Biochemist: What surface of the target does the binder cover?

Structural biologist: It covers a patch made mostly of loops on a bacterial YbhB/YbcL family Raf kinase inhibitor-like protein, with aromatic rings and prolines flanked by charged side chains. The structures and outcomes we discuss come from a prediction model, so real binding may differ.

Biochemist: The target sequence is MAFKLFSNAFSEGGWIPELHSCQGADLSPSLEWSGAPPETLSYALILEDPDAPAGTWCHWLLYDLGAKVQGLAQGYKPGSLGTSGTNDFGKPGYGGPCPPKGGPHRYFFKLHALATHTLGLPAGVKRAELLKALQGHVLAEARYMGRFERR

The starting design, a 91-residue minibinder, is QKYRYFEDGEEITESEFIYDIHDEMYYYVRYELFGDDEDYDDEEEREEARERAREVYEEFVEDFYRDFDEGEVRNVEEYLQELKEKYRRNQ

The predicted pose of the binder on its target:
């Protein structure tokens, strides 16, 4: 079975609703996944925008999600499941799409199935530290992409 | 306490303010403060200028998150003016 990630809030490659953006309520969309390798002991989730001029903009870092977790409800709050890193807005948890005016950006939800129960990281790490900790532990990656454009 | 944020006379969210400040400072530091690639004839000088710009932008990012919770007025244009002056004087 293929490792798959999806959201009921928007289609693959489709438009992320304003509800989930910096121009709306800034709530994380619901996510569901299935088909992780049977060796999976935890998950890490990264939401990022590779289209930002200064380089990839990190919107969400979430790690140490237990192996039995198969989704996240809309409106994720830091401290509820897993451990939250610090996004590029300087806050724990989810920060929604927020591209500059002048065109849509792509937002990639990247879910990593990991061969370890924990990455051993404290809360509040930034993207580079999480990526370094993932090395050697990733069994599979699933991704789901949506677009958003500020008016 | 939450602040109200404005850009071009319209109210915007805190996330929009944060992102737009970072975007504008990137362009300022990369292309205005240290000049464009075309301002240099020597590849080594161009690489040095790009590296200095990257370092100054990273310094701005660190300073921004240390200092952001302070201040009363959150208009993008005014905030950018102060930032540009700060980093111009430091060079």
């Amino acid at each position: 079975m293929a490792f798959k990630l999806f959201s009921n809030a928007f289609s693959e490659g489709g438009w992320i609703p304003e509800l989930h953006s910096c121009q709306g309520a800034d709530l994380s969309p619901s996510l569901e996944w299935s088909g992780a390798p049977p060796e999976t002991l935890s998950y890490a989730l990264i939401l990022e925008d590779p289209d930002a001029p200064a380089g990839t903009w990190c919107h969400w870092l979430l790690y140490d999600l237990g192996a039995k977790v198969q989704g996240l409800a809309q409106g994720y709050k830091p401290g509820s499941l897993g451990t939250s890193g610090t996004n590029d807005f300087g806050k724990p948890g989810y920060g929604g799409p927020c591209p500059p005016k002048g065109g849509p950006h792509r937002y990639f939800f990247k879910l990593h199935a990991l061969a370890t129960h924990t990455l051993g990281l404290p809360a509040g790490v930034k993207r580079a530290e999480l990526l370094k900790a993932l090395q050697g532990h990733v069994l599979a990656e699933a991704r789901y992409m949506g677009r958003f454009e500020r008016r | 306490q939450k602040y109200r944020y404005f850009e071009d006379g319209e109210e915007i969210t805190e996330s929009e303010f944060i992102y737009d400040i970072h975007d504008e400072m990137y362009y300022y530091v990369r292309y205005e403060l240290f000049g464009d690639d075309e301002d240099y004839d020597d590849e080594e000088e161009r690489e040095e200028a790009r590296e200095r710009a990257r370092e100054v932008y990273e310094e701005f990012v660190e300073d921004f998150y240390r200092d952001f919770d302070e201040g009363e007025v959150r208009n993008v244009e005014e905030y950018l003016q102060e930032l540009k002056e700060k980093y111009r004087r430091n060079q």

Each step is compared with the best design so far, the reference. What does the swap Y19Q do, in the binder's first helix?

Structural biologist: It is expected to reduce affinity sharply. Y19 lies against the target's W57, C98, P99 and P100, and with glutamine the model finds no reliable placement for the binder. This design may depend on the ring's broad nonpolar contact, though without a trustworthy pose that is only an inference. The start remains the reference.

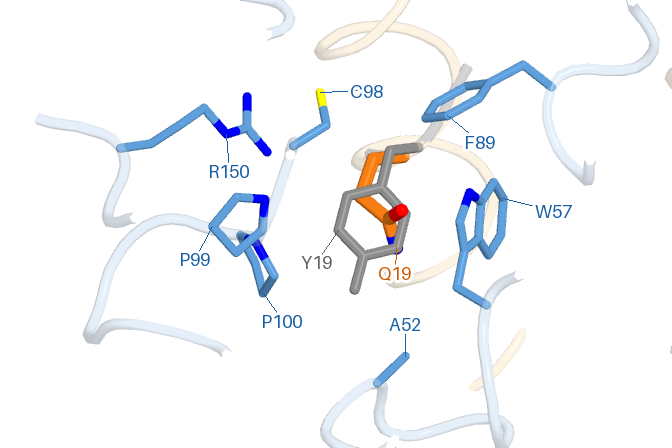
Y19Q, laid onto the earlier design's pose near target W57, C98, P99 and P100, with the old side chain gray, the new one orange and target residues blue. Here and below, any dashes link polar atoms that lie close in one sampled model; the text follows the consensus of the predictions, so the two can differ.

Biochemist: What about Y26W, further along that helix?

Structural biologist: That is expected to enhance affinity, and it becomes the reference. Tyrosine rests on the target's P53 and A54. Tryptophan keeps those contacts and adds a hydrogen bond to the P53 backbone, probably a good use of a large ring that carries an NH donor. Elsewhere, binder R54 gains a hydrogen bond to the backbone of target A54, while binder Y27 loses touch with P53.

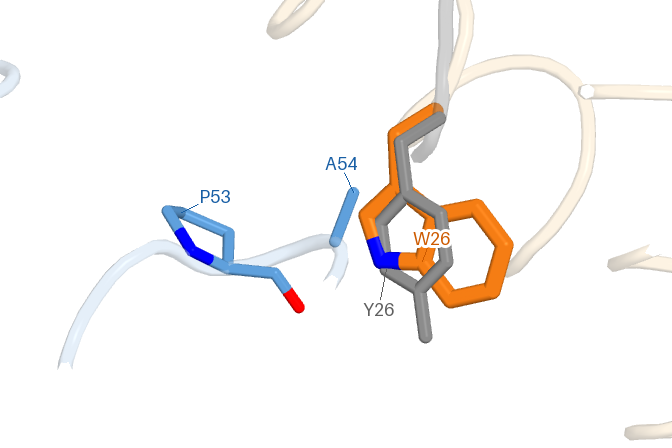
Y26W beside target P53 and A54.

Biochemist: And its neighbor, with Y27H?

Structural biologist: Predicted affinity is essentially unchanged. In this reference, neither tyrosine nor histidine makes lasting contact with the target, so there seems little to gain or lose. Y27 stays.

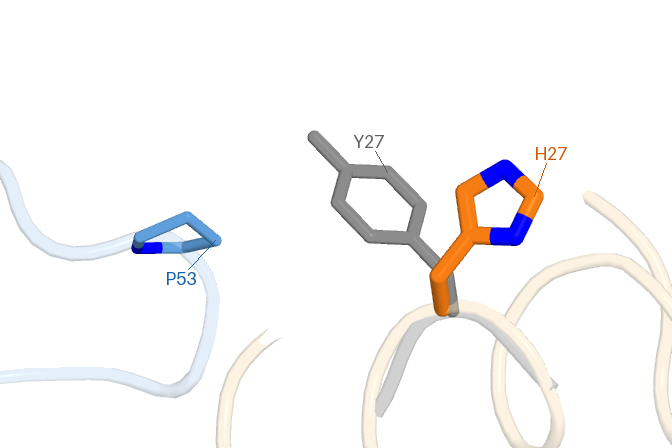
Y27H with target P53.

Biochemist: How does S15H fare, near the start of the first helix?

Structural biologist: We expect it to reduce affinity, so serine is kept. Both residues touch the target's F89, and histidine adds a hydrogen bond to target D26. The contacts alone don't explain the loss, although the ring may be too bulky for a spot that suits a small side chain.

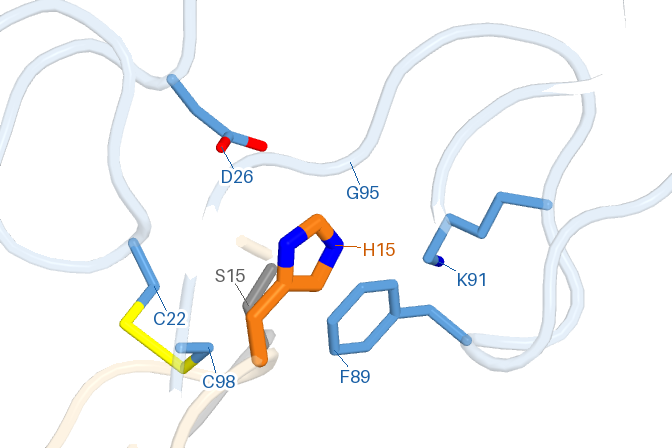
S15H among target C22, D26, F89 and K91.

Biochemist: What happens with I18L, a turn further on?

Structural biologist: It is expected to reduce affinity greatly. Isoleucine sits against the target's F89, whereas the leucine variant has no dependable bound pose. The two are equally large and similarly nonpolar but branch at different carbons, so shape may matter here. We keep I18.

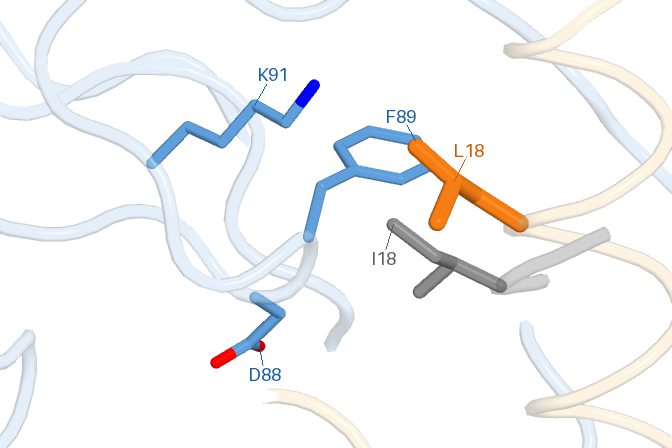
I18L near target D88, F89 and K91.

Biochemist: What does E16W do in the same helix?

Structural biologist: The prediction is reduced affinity, and the swap is dropped. Glutamate lies along the target's C22 and C98, hydrogen-bonds to Q23 and forms a salt bridge with R150. Tryptophan merely leans on Q23 and R150. Its extra surface apparently cannot replace a carboxylate between those polar partners.

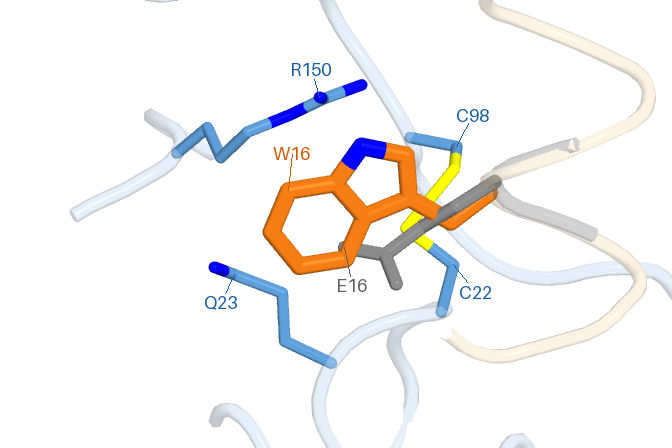
E16W with target C22, Q23, C98 and R150.

Biochemist: And E14W, where the helix begins?

Structural biologist: It is expected to reduce affinity by a large margin. The salt bridge from E14 to the target's K91 gives way to a ring lying against that lysine and a hydrogen bond to the F89 backbone. Binder I18 gains contact with target W57, but binder T13 and E16 lose their hydrogen bonds to C22 and Q23, and binder Y65 leaves F89. Losing the charge pair and unsettling other contacts probably both count. E14 stays.

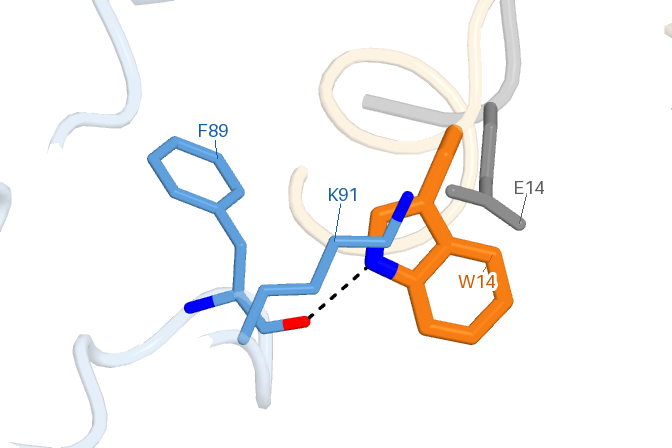
E14W beside target F89 and K91.

Biochemist: In the second helix, what comes of Y65E?

Structural biologist: No real change in affinity is expected. Tyrosine hydrogen-bonds to the backbone of the target's D88 and touches F89, while glutamate gives up both for a salt bridge with target K126. Either the exchange is about even or none of these contacts is worth much. The reference holds.

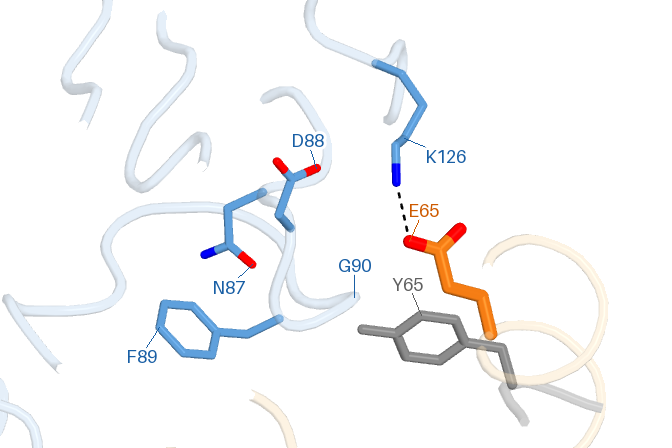
Y65E with target D88, F89, G90 and K126.

Biochemist: Back in the first helix, what about E16D?

Structural biologist: A steep reduction in affinity is predicted. With aspartate, the model cannot settle the binder on the target. The charge is the same but the side chain is a carbon shorter, so I infer that glutamate's length matters for reaching the target's Q23 and R150 across C22 and C98. Together with E16W, this suggests a need for both charge and reach, and E16 remains.

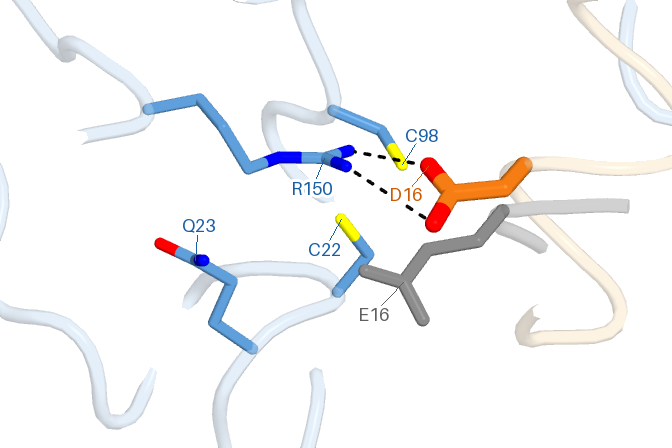
E16D near target C22, Q23, C98 and R150.

Biochemist: How does Y65M compare?

Structural biologist: Methionine is expected to enhance affinity, and it joins W26 in the reference. It loses tyrosine's hydrogen bond to the target's D88 backbone and only grazes F89 and G90, so the contacts don't account for the gain. A flexible, uncharged side chain may let the helices settle more comfortably. The result does fit Y65E in suggesting that tyrosine's contacts are dispensable.

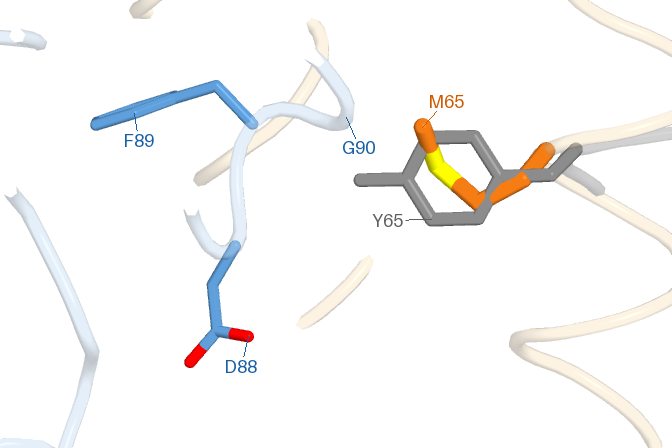
Y65M beside target D88, F89 and G90.

Biochemist: What does Y19Q do on this reference?

Structural biologist: Here it is expected to enhance affinity, and it is carried forward. Glutamine keeps tyrosine's contacts with the target's W57, C98 and P100 and loses P99, while binder D23 now reaches P100. Since the same swap fares so badly in the starting design, the ring's value evidently depends on context. Perhaps Y26W/Y65M steadies the binder enough for a slimmer residue to fit well, but these steps cannot say which of the two is responsible.

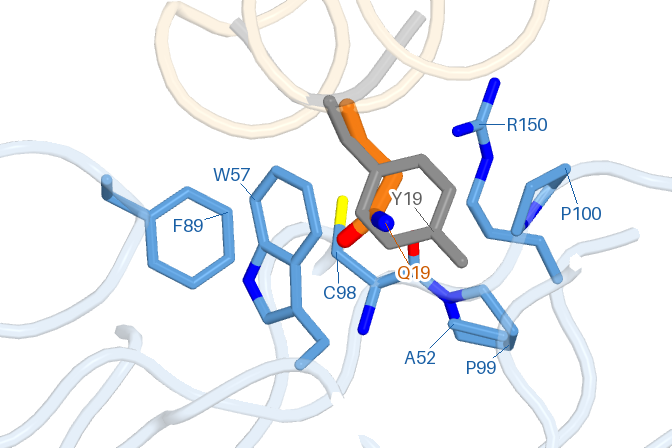
Y19Q among target W57, C98, P99 and P100.

Biochemist: And T13N, in the loop before the first helix?

Structural biologist: Expected affinity stays about level. Threonine only brushes the target's C22 in this reference, and asparagine hydrogen-bonds to its backbone. Meanwhile binder E16 loses its salt bridge with target R150, so the changes may cancel. T13 is retained.

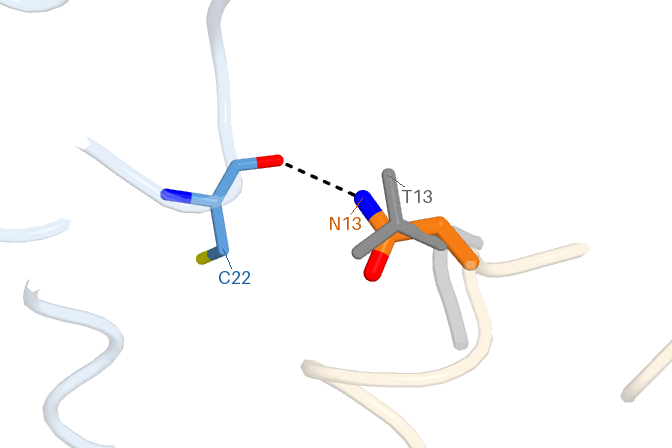
T13N beside target C22.

Biochemist: What is the result of E14Y?

Structural biologist: It is expected to reduce affinity, so glutamate stays. Like tryptophan, tyrosine lies against the target's K91 and hydrogen-bonds to the F89 backbone, at the cost of the salt bridge. Both aromatics fall short, which suggests that this lysine is better met by a negative charge.

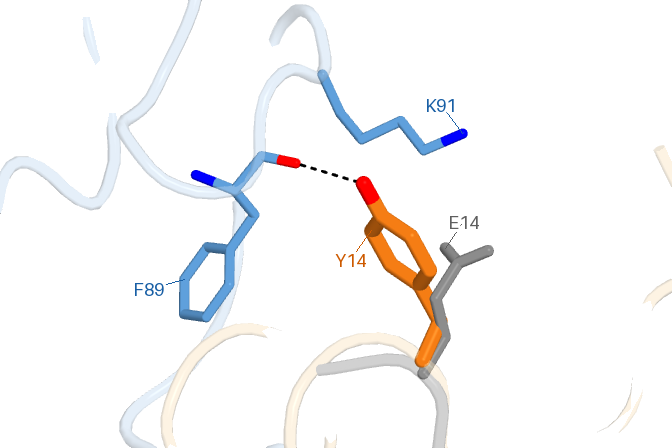
E14Y with target F89 and K91.

Biochemist: What about D20Q, midway along the first helix?

Structural biologist: We expect that to reduce affinity severely, and it is not kept. Aspartate forms a salt bridge with the target's R150, while neutral glutamine finds no stable partner. Binder E16 also stops nestling against R150, and binder Q19 and D23 lose target P100, with D23 touching P53 instead. The charge pair probably holds this whole stretch in position.

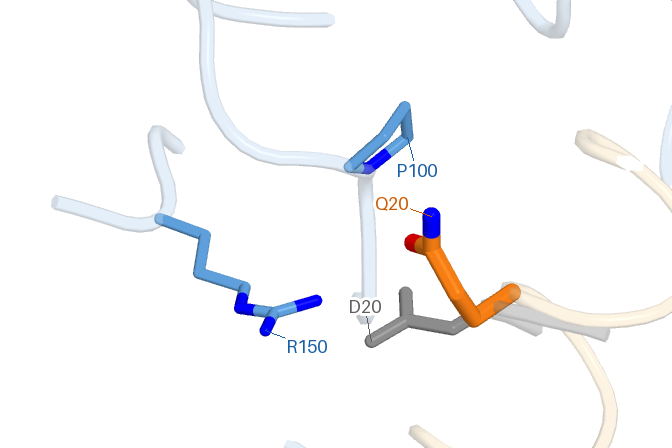
D20Q near target P100 and R150.

Biochemist: And D67E, in the second helix?

Structural biologist: The model predicts much the same affinity. Neither acid has a persistent contact with the target, so the extra carbon presumably matters little here. D67 stays.

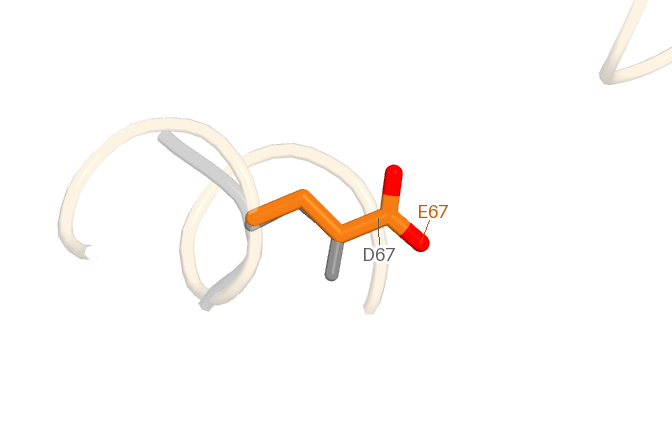
D67E, with no target residue close enough to be drawn.

Biochemist: Which design comes out best overall?

Structural biologist: The one carrying Y19Q/Y26W/Y65M, which is expected to enhance affinity greatly over the start and has a well-defined predicted interface. Its sequence is QKYRYFEDGEEITESEFIQDIHDEMWYYVRYELFGDDEDYDDEEEREEARERAREVYEEFVEDFMRDFDEGEVRNVEEYLQELKEKYRRNQ

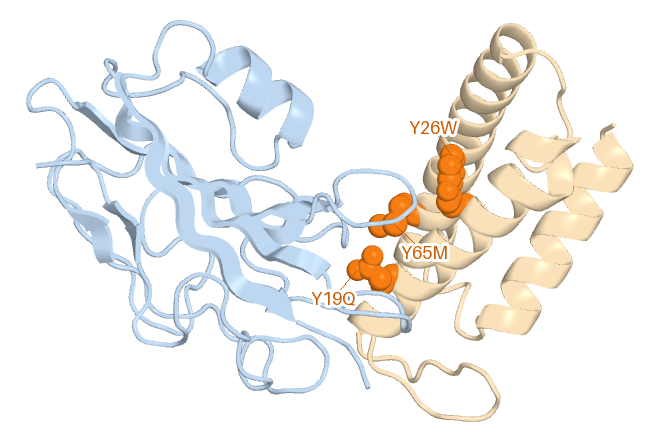
The whole final complex, with the target pale blue, the binder pale orange and the side chains that differ from the start as orange spheres.

Biochemist: So what does this target want from a binder?

Structural biologist: The predictions favor a first helix with acids facing the target's basic residues: E14 for K91, and E16 and D20 for R150, with E16 long enough to reach Q23 as well. Against the target's F89 they favor a small S15 and the beta-branched I18, which also meets W57. At the target's P53 and A54 they favor W26, offering both a broad ring and a backbone hydrogen bond. Binder H22, D23, R54 and Y57 add contacts, though no swap tests them.

Methionine is preferred at binder position 65, for unclear reasons, and glutamine at 19 is favored only with W26 and M65 present. Positions 13, 27 and 67 tolerate the swaps tried. The changes to avoid, by these predictions, are aromatics at 14 or 16, a shorter acid at 16, a neutral amide at 20, histidine at 15 and leucine at 18.